# Tuning a nanobody against a bS18 acetyltransferase

The surface this nanobody covers centres on one face of a helix, with small and hydrophobic side chains in the middle and polar ones around them. Strands near the N terminus border it on one side, and a stretch near the C terminus on the other. The target is [ribosomal protein bS18]-alanine N-acetyltransferase from Alcaligenaceae.

Target sequence: MIASSIHLRAMTTADFPAVAAIESQVQTHPWTEQNFRDSYLGFHTMMVSEIAQKVVGFQVLMFGPDEAELLLIGVHPTYQQQGIGRQLLIAAEALAQQKQREAMLLEVRVSNTVAQHFYQRLGYEQVGRRKAYYPTLGGVREDALLFRKALAVPLEDH

Starting nanobody (VHH) sequence: EVQLVESGGGQVETGGSLRLSCQASGSTDAIQYMAWFRQRPGKEREFVATILMKATFSTYGSSVKGRFTISRDNAKSTVYLQMNSLKPEDTAVYYCYARMVTSESWGQGTQVTVSS

Modelled complex:
Amino acid sequence: MIASSIHLRAMTTADFPAVAAIESQVQTHPWTEQNFRDSYLGFHTMMVSEIAQKVVGFQVLMFGPDEAELLLIGVHPTYQQQGIGRQLLIAAEALAQQKQREAMLLEVRVSNTVAQHFYQRLGYEQVGRRKAYYPTLGGVREDALLFRKALAVPLEDH
Amino acid sequence: EVQLVESGGGQVETGGSLRLSCQASGSTDAIQYMAWFRQRPGKEREFVATILMKATFSTYGSSVKGRFTISRDNAKSTVYLQMNSLKPEDTAVYYCYARMVTSESWGQGTQVTVSS
């Protein structure tokens, strides 16, 4: 068997079917293949993770002028809890720092306490709440929590 | 806490090669990624290369891509920067960097001088 090291690379258009399939298994309102295509054409930074040359996770990152935003992150259910999400997030933070962004931002459903604890363990802090941000299957919209992690050491005032 | 010590700097002629080393000590298992930055005379500090410590992923600044290679030896808690095809524009102080969850560490820097 091939060693199970995590390999990260840029997403290509050939990855969209696999990425959309993973997304549909982990989200109640998943991005479609067309959404991934639109994001790719919008020059968002998109990565996949591989184990044994199989796509098992992905992330989509947008760069604002001062901060980066993680738009989407997903890991195939069979491969969860193996550090893949952590490495995808660390790679996004490294890329944001490379591009001199001061922070990483992300949003998460108030009901998704597992993801909230994941981000908190990785140094994210809640900085806001957006009412009725996410759709739900029951038709009632759900709040989002806004999380932020500083990536750069502030310049000294001296 | 993590301490970083760079070595391998020096003077080399144009077209030459150098290999920088950065040895980390302390809480090295907490390091998420390590990187090299450089500060050229009269310029701001700029990104050179990054490597993740627990996944296969590296990236490079556009001015060094294809000439520089970042690598790691986790058993020695050491990261390397192999610099080939050196140019006078590569003359700088090179800094090792380490990122942990909520903190970071910088080395004191090592001088690289590329003569014409």

Numbering is sequential along each chain and follows no antibody scheme. Every structure and every effect on binding here is computed rather than measured. Each trial makes a substitution in the current lead, meaning the best design so far.

## Trial 1: A55F

Binder Ala55, in CDR2, sits between the target's strand residue Ile6 and helix residue Gln87. In predicted binding, A55F versus the starting design gives a large advantage to the start, which remains the current lead. The variant has no reliable placement on the target, probably because a phenyl ring needs more room than this gap offers.

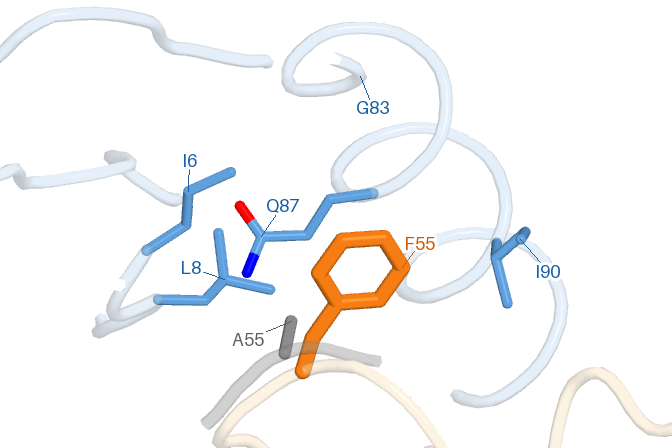
A55F, with the old side chain gray, the new one orange, and target Ile6, Leu8, Gly83, Gln87 and Ile90 blue. Only one of the repeated predictions is pictured each time, with dashes for its possible hydrogen bonds; the discussion ignores those that don't recur across predictions.

## Trial 2: F57I

Binder Phe57, also in CDR2, rests in a hydrophobic patch made by target Leu8, Met47, Ala91 and Leu95. Owing to F57I, the modelled complex weakens greatly, and Phe57 stays. No convincing bound arrangement emerges. Isoleucine is hydrophobic too, so the patch seems to need the reach and flat shape of the ring as well.

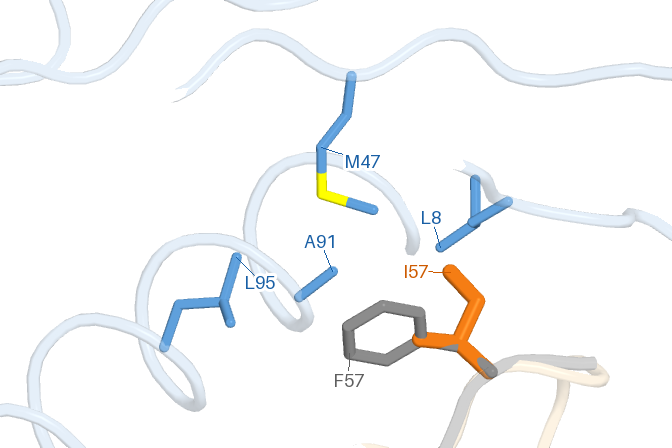
F57I laid onto the earlier design's pose, with target Leu8, Met47, Ala91 and Leu95.

## Trial 3: Y33W

In CDR1, binder Tyr33 lies against target Ala94 and hydrogen-bonds to Gln97 on the same helix. With the current lead as the baseline, Y33W sharply lowers predicted affinity and is dropped. The binding geometry becomes uncertain. Tryptophan lacks the hydroxyl and is wider, so it may be unable to fit the helix while reaching Gln97.

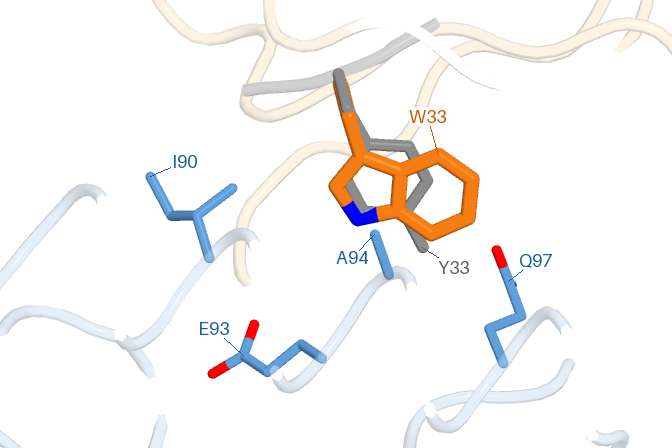
Y33W overlaid on the earlier pose, with target Ile90, Glu93, Ala94 and Gln97.

## Trial 4: E104L

Binder Glu104, in CDR3, touches Val153 near the target's C terminus. Setting E104L against the current lead, predicted binding heavily favors the lead, so glutamate stays. The variant cannot be placed with confidence. The old contact does not explain this, since leucine should suit a valine neighbor; perhaps a polar residue here helps CDR3 hold its shape.

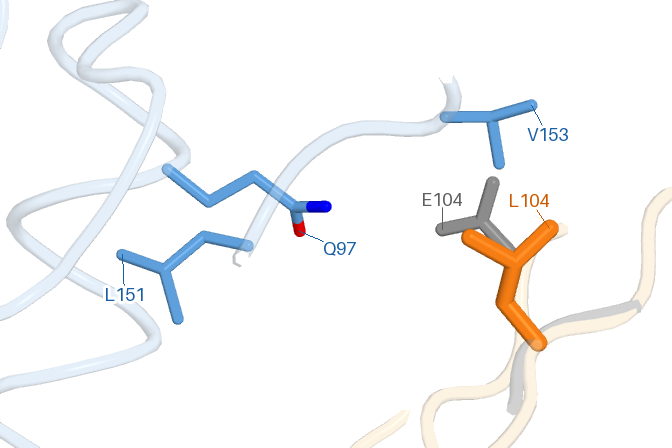
E104L overlaid on the earlier pose, with target Gln97, Leu151 and Val153.

## Trial 5: A55V

Binder Ala55 offers a methyl group to target Ile6 and Gln87. Owing to A55V, the complex is predicted to strengthen greatly, and this variant becomes the current lead.

Val55 keeps those neighbors and also reaches target Leu8. Elsewhere, binder Thr59 gains a hydrogen bond to target Gln98, while binder Arg99 loses its bond to the backbone of target Ala150. Taken with A55F, this suggests a small hydrophobic hollow that alanine underfills and phenylalanine overfills.

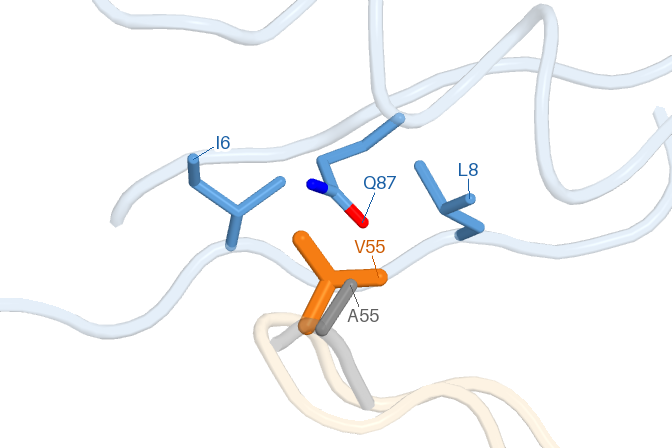
A55V with target Ile6, Leu8 and Gln87.

## Trial 6: L52Y

Binder Leu52, in CDR2, leans on Ile90 and Ala91 of the target helix. Relative to the current lead, L52Y lowers computed affinity by a wide margin and is discarded. No dependable pose is found. A long, rigid ring with a polar tip probably fits poorly where the loop presses against a nonpolar helix face.

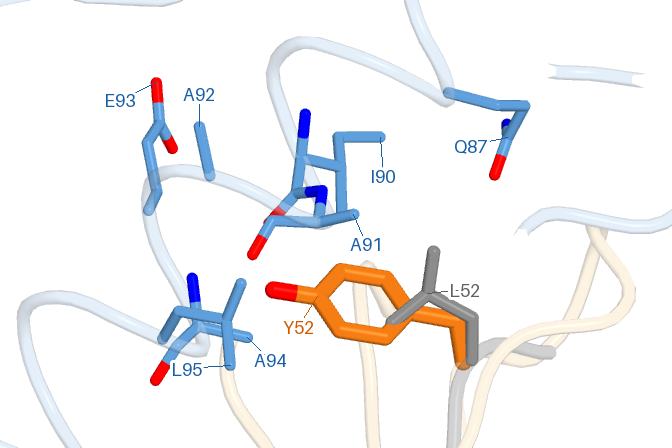
L52Y overlaid on the earlier pose, with target Gln87 and Ile90 through Leu95.

## Trial 7: T56I

Binder Thr56 pairs its backbone with those of target Ile6 and Leu8, as adjacent strands do, and contacts target His7. For T56I versus the current lead, the predicted advantage goes to the variant, which is carried forward with A55V.

Ile56 preserves the backbone hydrogen bonds and the His7 contact, and extends to target Ser5. Both threonine and isoleucine are beta-branched and suit strand geometry, so the likely gain is extra nonpolar surface with the pairing undisturbed.

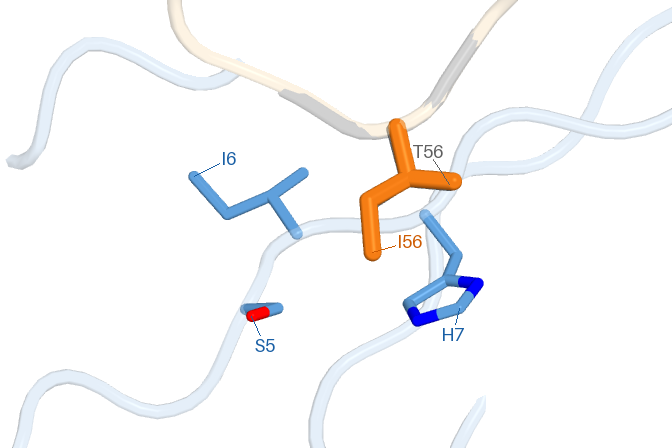
T56I with target Ser5, Ile6 and His7.

## Trial 8: Y33R

Binder Tyr33 covers target Ala94 and hydrogen-bonds to Gln97. With Y33R, the modelled complex holds about as well as before, and the lead keeps tyrosine.

Arg33 reproduces these interactions and adds target Ile90. New contacts also join binder Phe37 to target Gln97, binder Arg45 to target Pro154, and binder Glu104 to target Ala152, with no net benefit. Arginine's hydrocarbon stem and flat, hydrogen-bonding head apparently stand in for tyrosine's ring and hydroxyl.

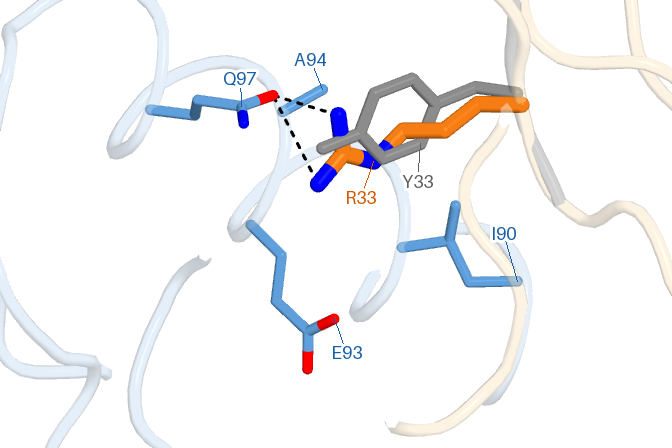
Y33R with target Ile90, Glu93, Ala94 and Gln97.

## Trial 9: Q32E

Binder Gln32, in CDR1, lies against target Ile90. Taking the current lead as the baseline, Q32E raises predicted affinity, and it joins A55V/T56I in the lead.

Glu32 retains the Ile90 contact and forms a salt bridge with target Arg86. It also sits near the negative charge of target Glu93, but the attraction appears to outweigh that repulsion. Because glutamine and glutamate are nearly the same shape, charge is the likeliest cause.

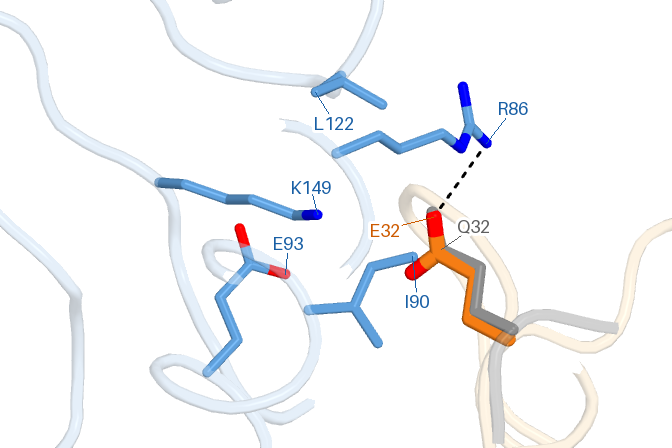
Q32E with target Arg86, Ile90, Glu93, Leu122 and Lys149.

## Trial 10: E104D

In the current lead, binder Glu104 only grazes target Gln97 and Ala152. E104D versus that lead is a tie in predicted binding, so glutamate remains. Asp104 just brushes Ala152, and binder Tyr60 gains a backbone hydrogen bond to target Gln98. Compared with E104L, tried on an earlier lead, this suggests that charge or polarity matters more here than length.

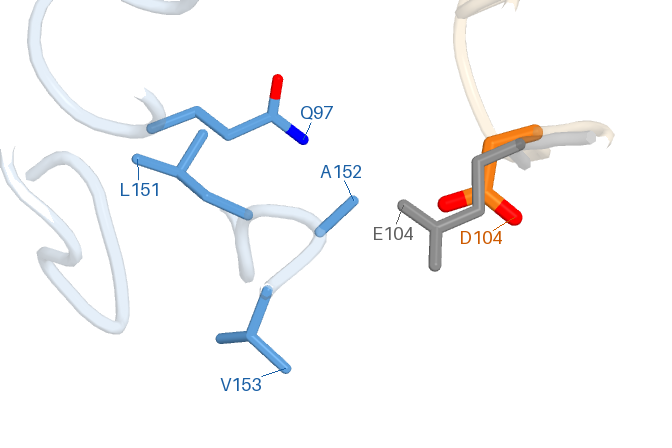
E104D with target Gln97, Leu151, Ala152 and Val153.

## Trial 11: F57D

Binder Phe57 spans target Leu8 and Met47 on the strands and Ala91 and Leu95 on the helix. Owing to F57D, the predicted complex becomes far weaker, and the lead is unchanged. Asp57 touches only Leu8, and binder Leu52 loses contact with target Ile90. The probable costs are lost hydrophobic packing and a carboxylate left without a partner in nonpolar surroundings.

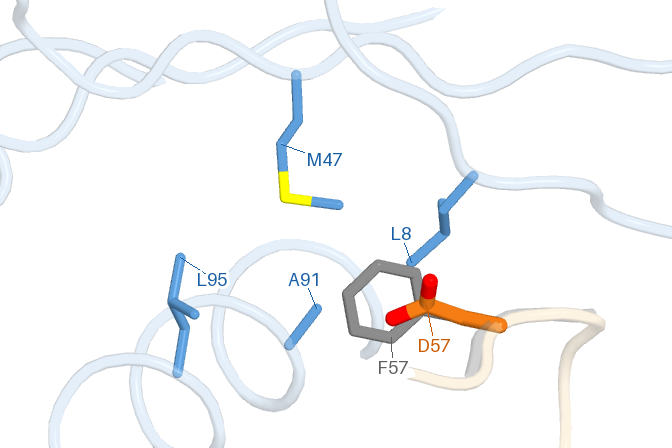
F57D with target Leu8, Met47, Ala91 and Leu95.

## Trial 12: L52M

Binder Leu52 contacts target Ile90 and Ala91. Against the current lead, L52M keeps expected affinity near baseline and is not adopted.

Met52 holds the same contacts and adds target Gln87. Binder Glu32 hydrogen-bonds to Gln87 and is no longer close to target Glu93, and binder Tyr33 reaches Ile90, but binder Lys54 now approaches the like charge of target Arg86. These shifts may cancel. Flexible methionine seems to adapt where tyrosine cannot.

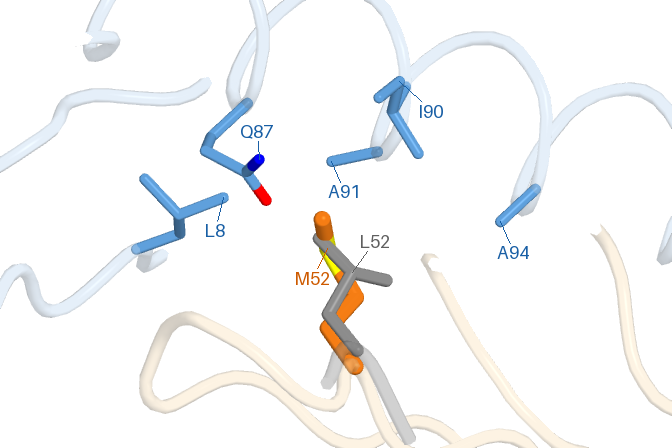
L52M with target Leu8, Gln87, Ile90, Ala91 and Ala94.

## Trial 13: F57R

The ring of binder Phe57 sits among target Leu8, Met47, Ala91 and Leu95. Between F57R and the current lead, the lead has a large predicted advantage and is retained. The variant has no trustworthy bound pose. Arginine is long, but it presumably brings charge into a patch with nothing to balance it.

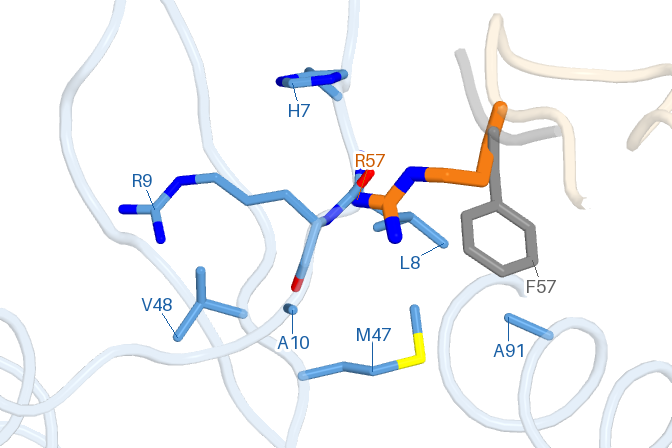
F57R overlaid on the earlier pose, with target residues including Leu8, Met47 and Ala91.

## Trial 14: E32S

Binder Glu32 pairs with target Arg86, touches Ile90 and lies near Glu93. As a result of E32S, the modelled complex weakens, so glutamate stays. Ser32 still contacts Ile90, but both the salt bridge and the repulsion disappear. The net loss supports the idea that pairing with Arg86 is worth the proximity to Glu93.

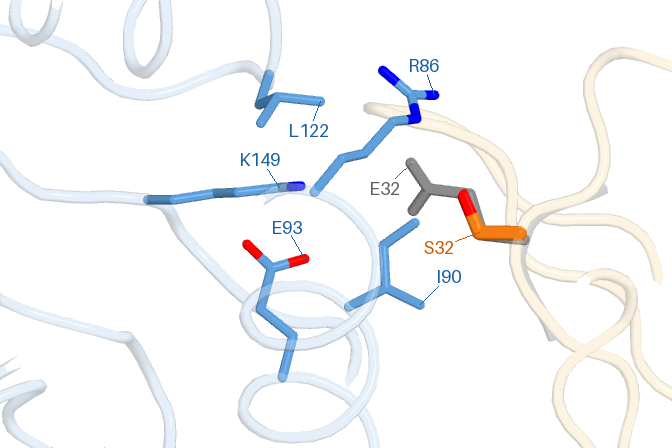
E32S with target Arg86, Ile90, Glu93, Leu122 and Lys149.

## Trial 15: R99K

In the current lead, binder Arg99 of CDR3 again hydrogen-bonds to the backbone of target Ala150, close to the positive charge of target Lys149. From that baseline, R99K leaves predicted affinity about level, and arginine is kept. Lys99 makes no consistent contact with the target. Either the hydrogen bond contributes little, or relief of the repulsion offsets its loss.

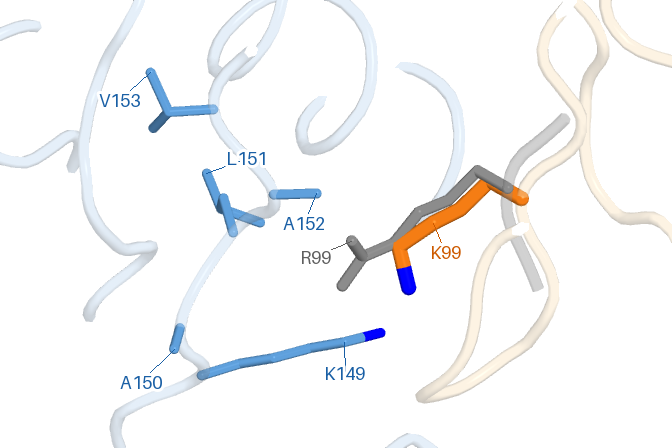
R99K with target Lys149 through Val153.

## Trial 16: Y33K

Binder Tyr33 now lies against target Ala94 and Gln97, hydrogen-bonding to the latter. Y33K versus the current lead comes out far in the lead's favor for computed binding, and tyrosine stays.

Lys33 still bonds to Gln97 and touches target Ile90, but it leaves Ala94, and binder Tyr97 loses both its packing and its hydrogen bond with target Gln97. New contacts from binder Glu32 to target Gln87, and from binder Thr59 to target Leu95 and Gln98, do not compensate. Lysine may lack the flat group that lets tyrosine or arginine support this cluster.

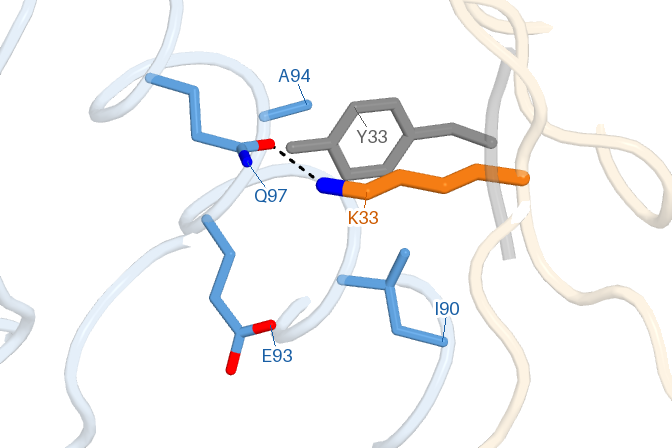
Y33K with target Ile90, Glu93, Ala94 and Gln97.

## Trial 17: V101I

Binder Val101, in CDR3, touches target Leu122 and makes a backbone hydrogen bond to target Lys149. After V101I, the complex is predicted to hold much as before, so valine stays.

Ile101 makes the same contacts. Elsewhere, binder Tyr33 and Ile56 pick up target Ile90 and Ser5 respectively, and a like-charge approach between binder Lys54 and target Arg86 replaces that between binder Glu32 and target Glu93. The extra carbon apparently finds nothing new to cover.

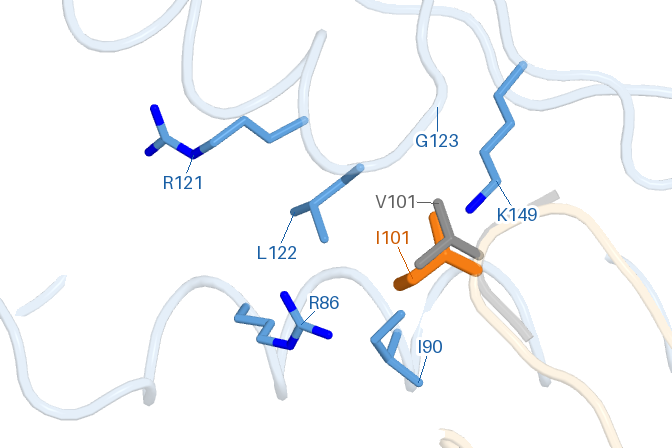
V101I with target residues including Arg121, Leu122, Gly123 and Lys149.

## The overall best design: Q32E/A55V/T56I

This design has a confidently modelled interface and is predicted to bind far better than the start, with A55V providing the largest step.

Final sequence: EVQLVESGGGQVETGGSLRLSCQASGSTDAIEYMAWFRQRPGKEREFVATILMKVIFSTYGSSVKGRFTISRDNAKSTVYLQMNSLKPEDTAVYYCYARMVTSESWGQGTQVTVSS

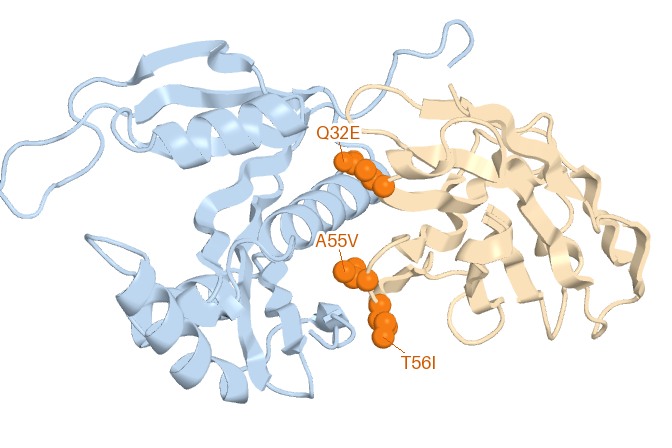
The whole final complex, with the target pale blue, the binder pale orange and the Q32E/A55V/T56I side chains as orange spheres.

## What this target wants from a binder

The predictions favor a closely fitted hydrophobic CDR2. Binder Phe57 covers target Leu8, Met47, Ala91 and Leu95, and neither isoleucine nor the charged residues tried can replace it. Binder position 55 does best with valine, and position 52 accepts leucine or methionine. At binder position 56, isoleucine is preferred to threonine and preserves the backbone pairing with target Ile6 and Leu8.

Around that core, the predictions favor specific polar partners: glutamate at binder position 32 for target Arg86, and tyrosine or arginine at binder position 33, working with binder Tyr97 to hold target Gln97. CDR3 tolerates conservative substitutions at 99, 101 and 104 without gaining from them.

The changes to avoid, according to the predictions, are aromatic bulk at binder positions 52 and 55, loss of the ring at 57, tryptophan or lysine at 33, loss of the negative charge at 32, and leucine in place of the acidic residue at 104.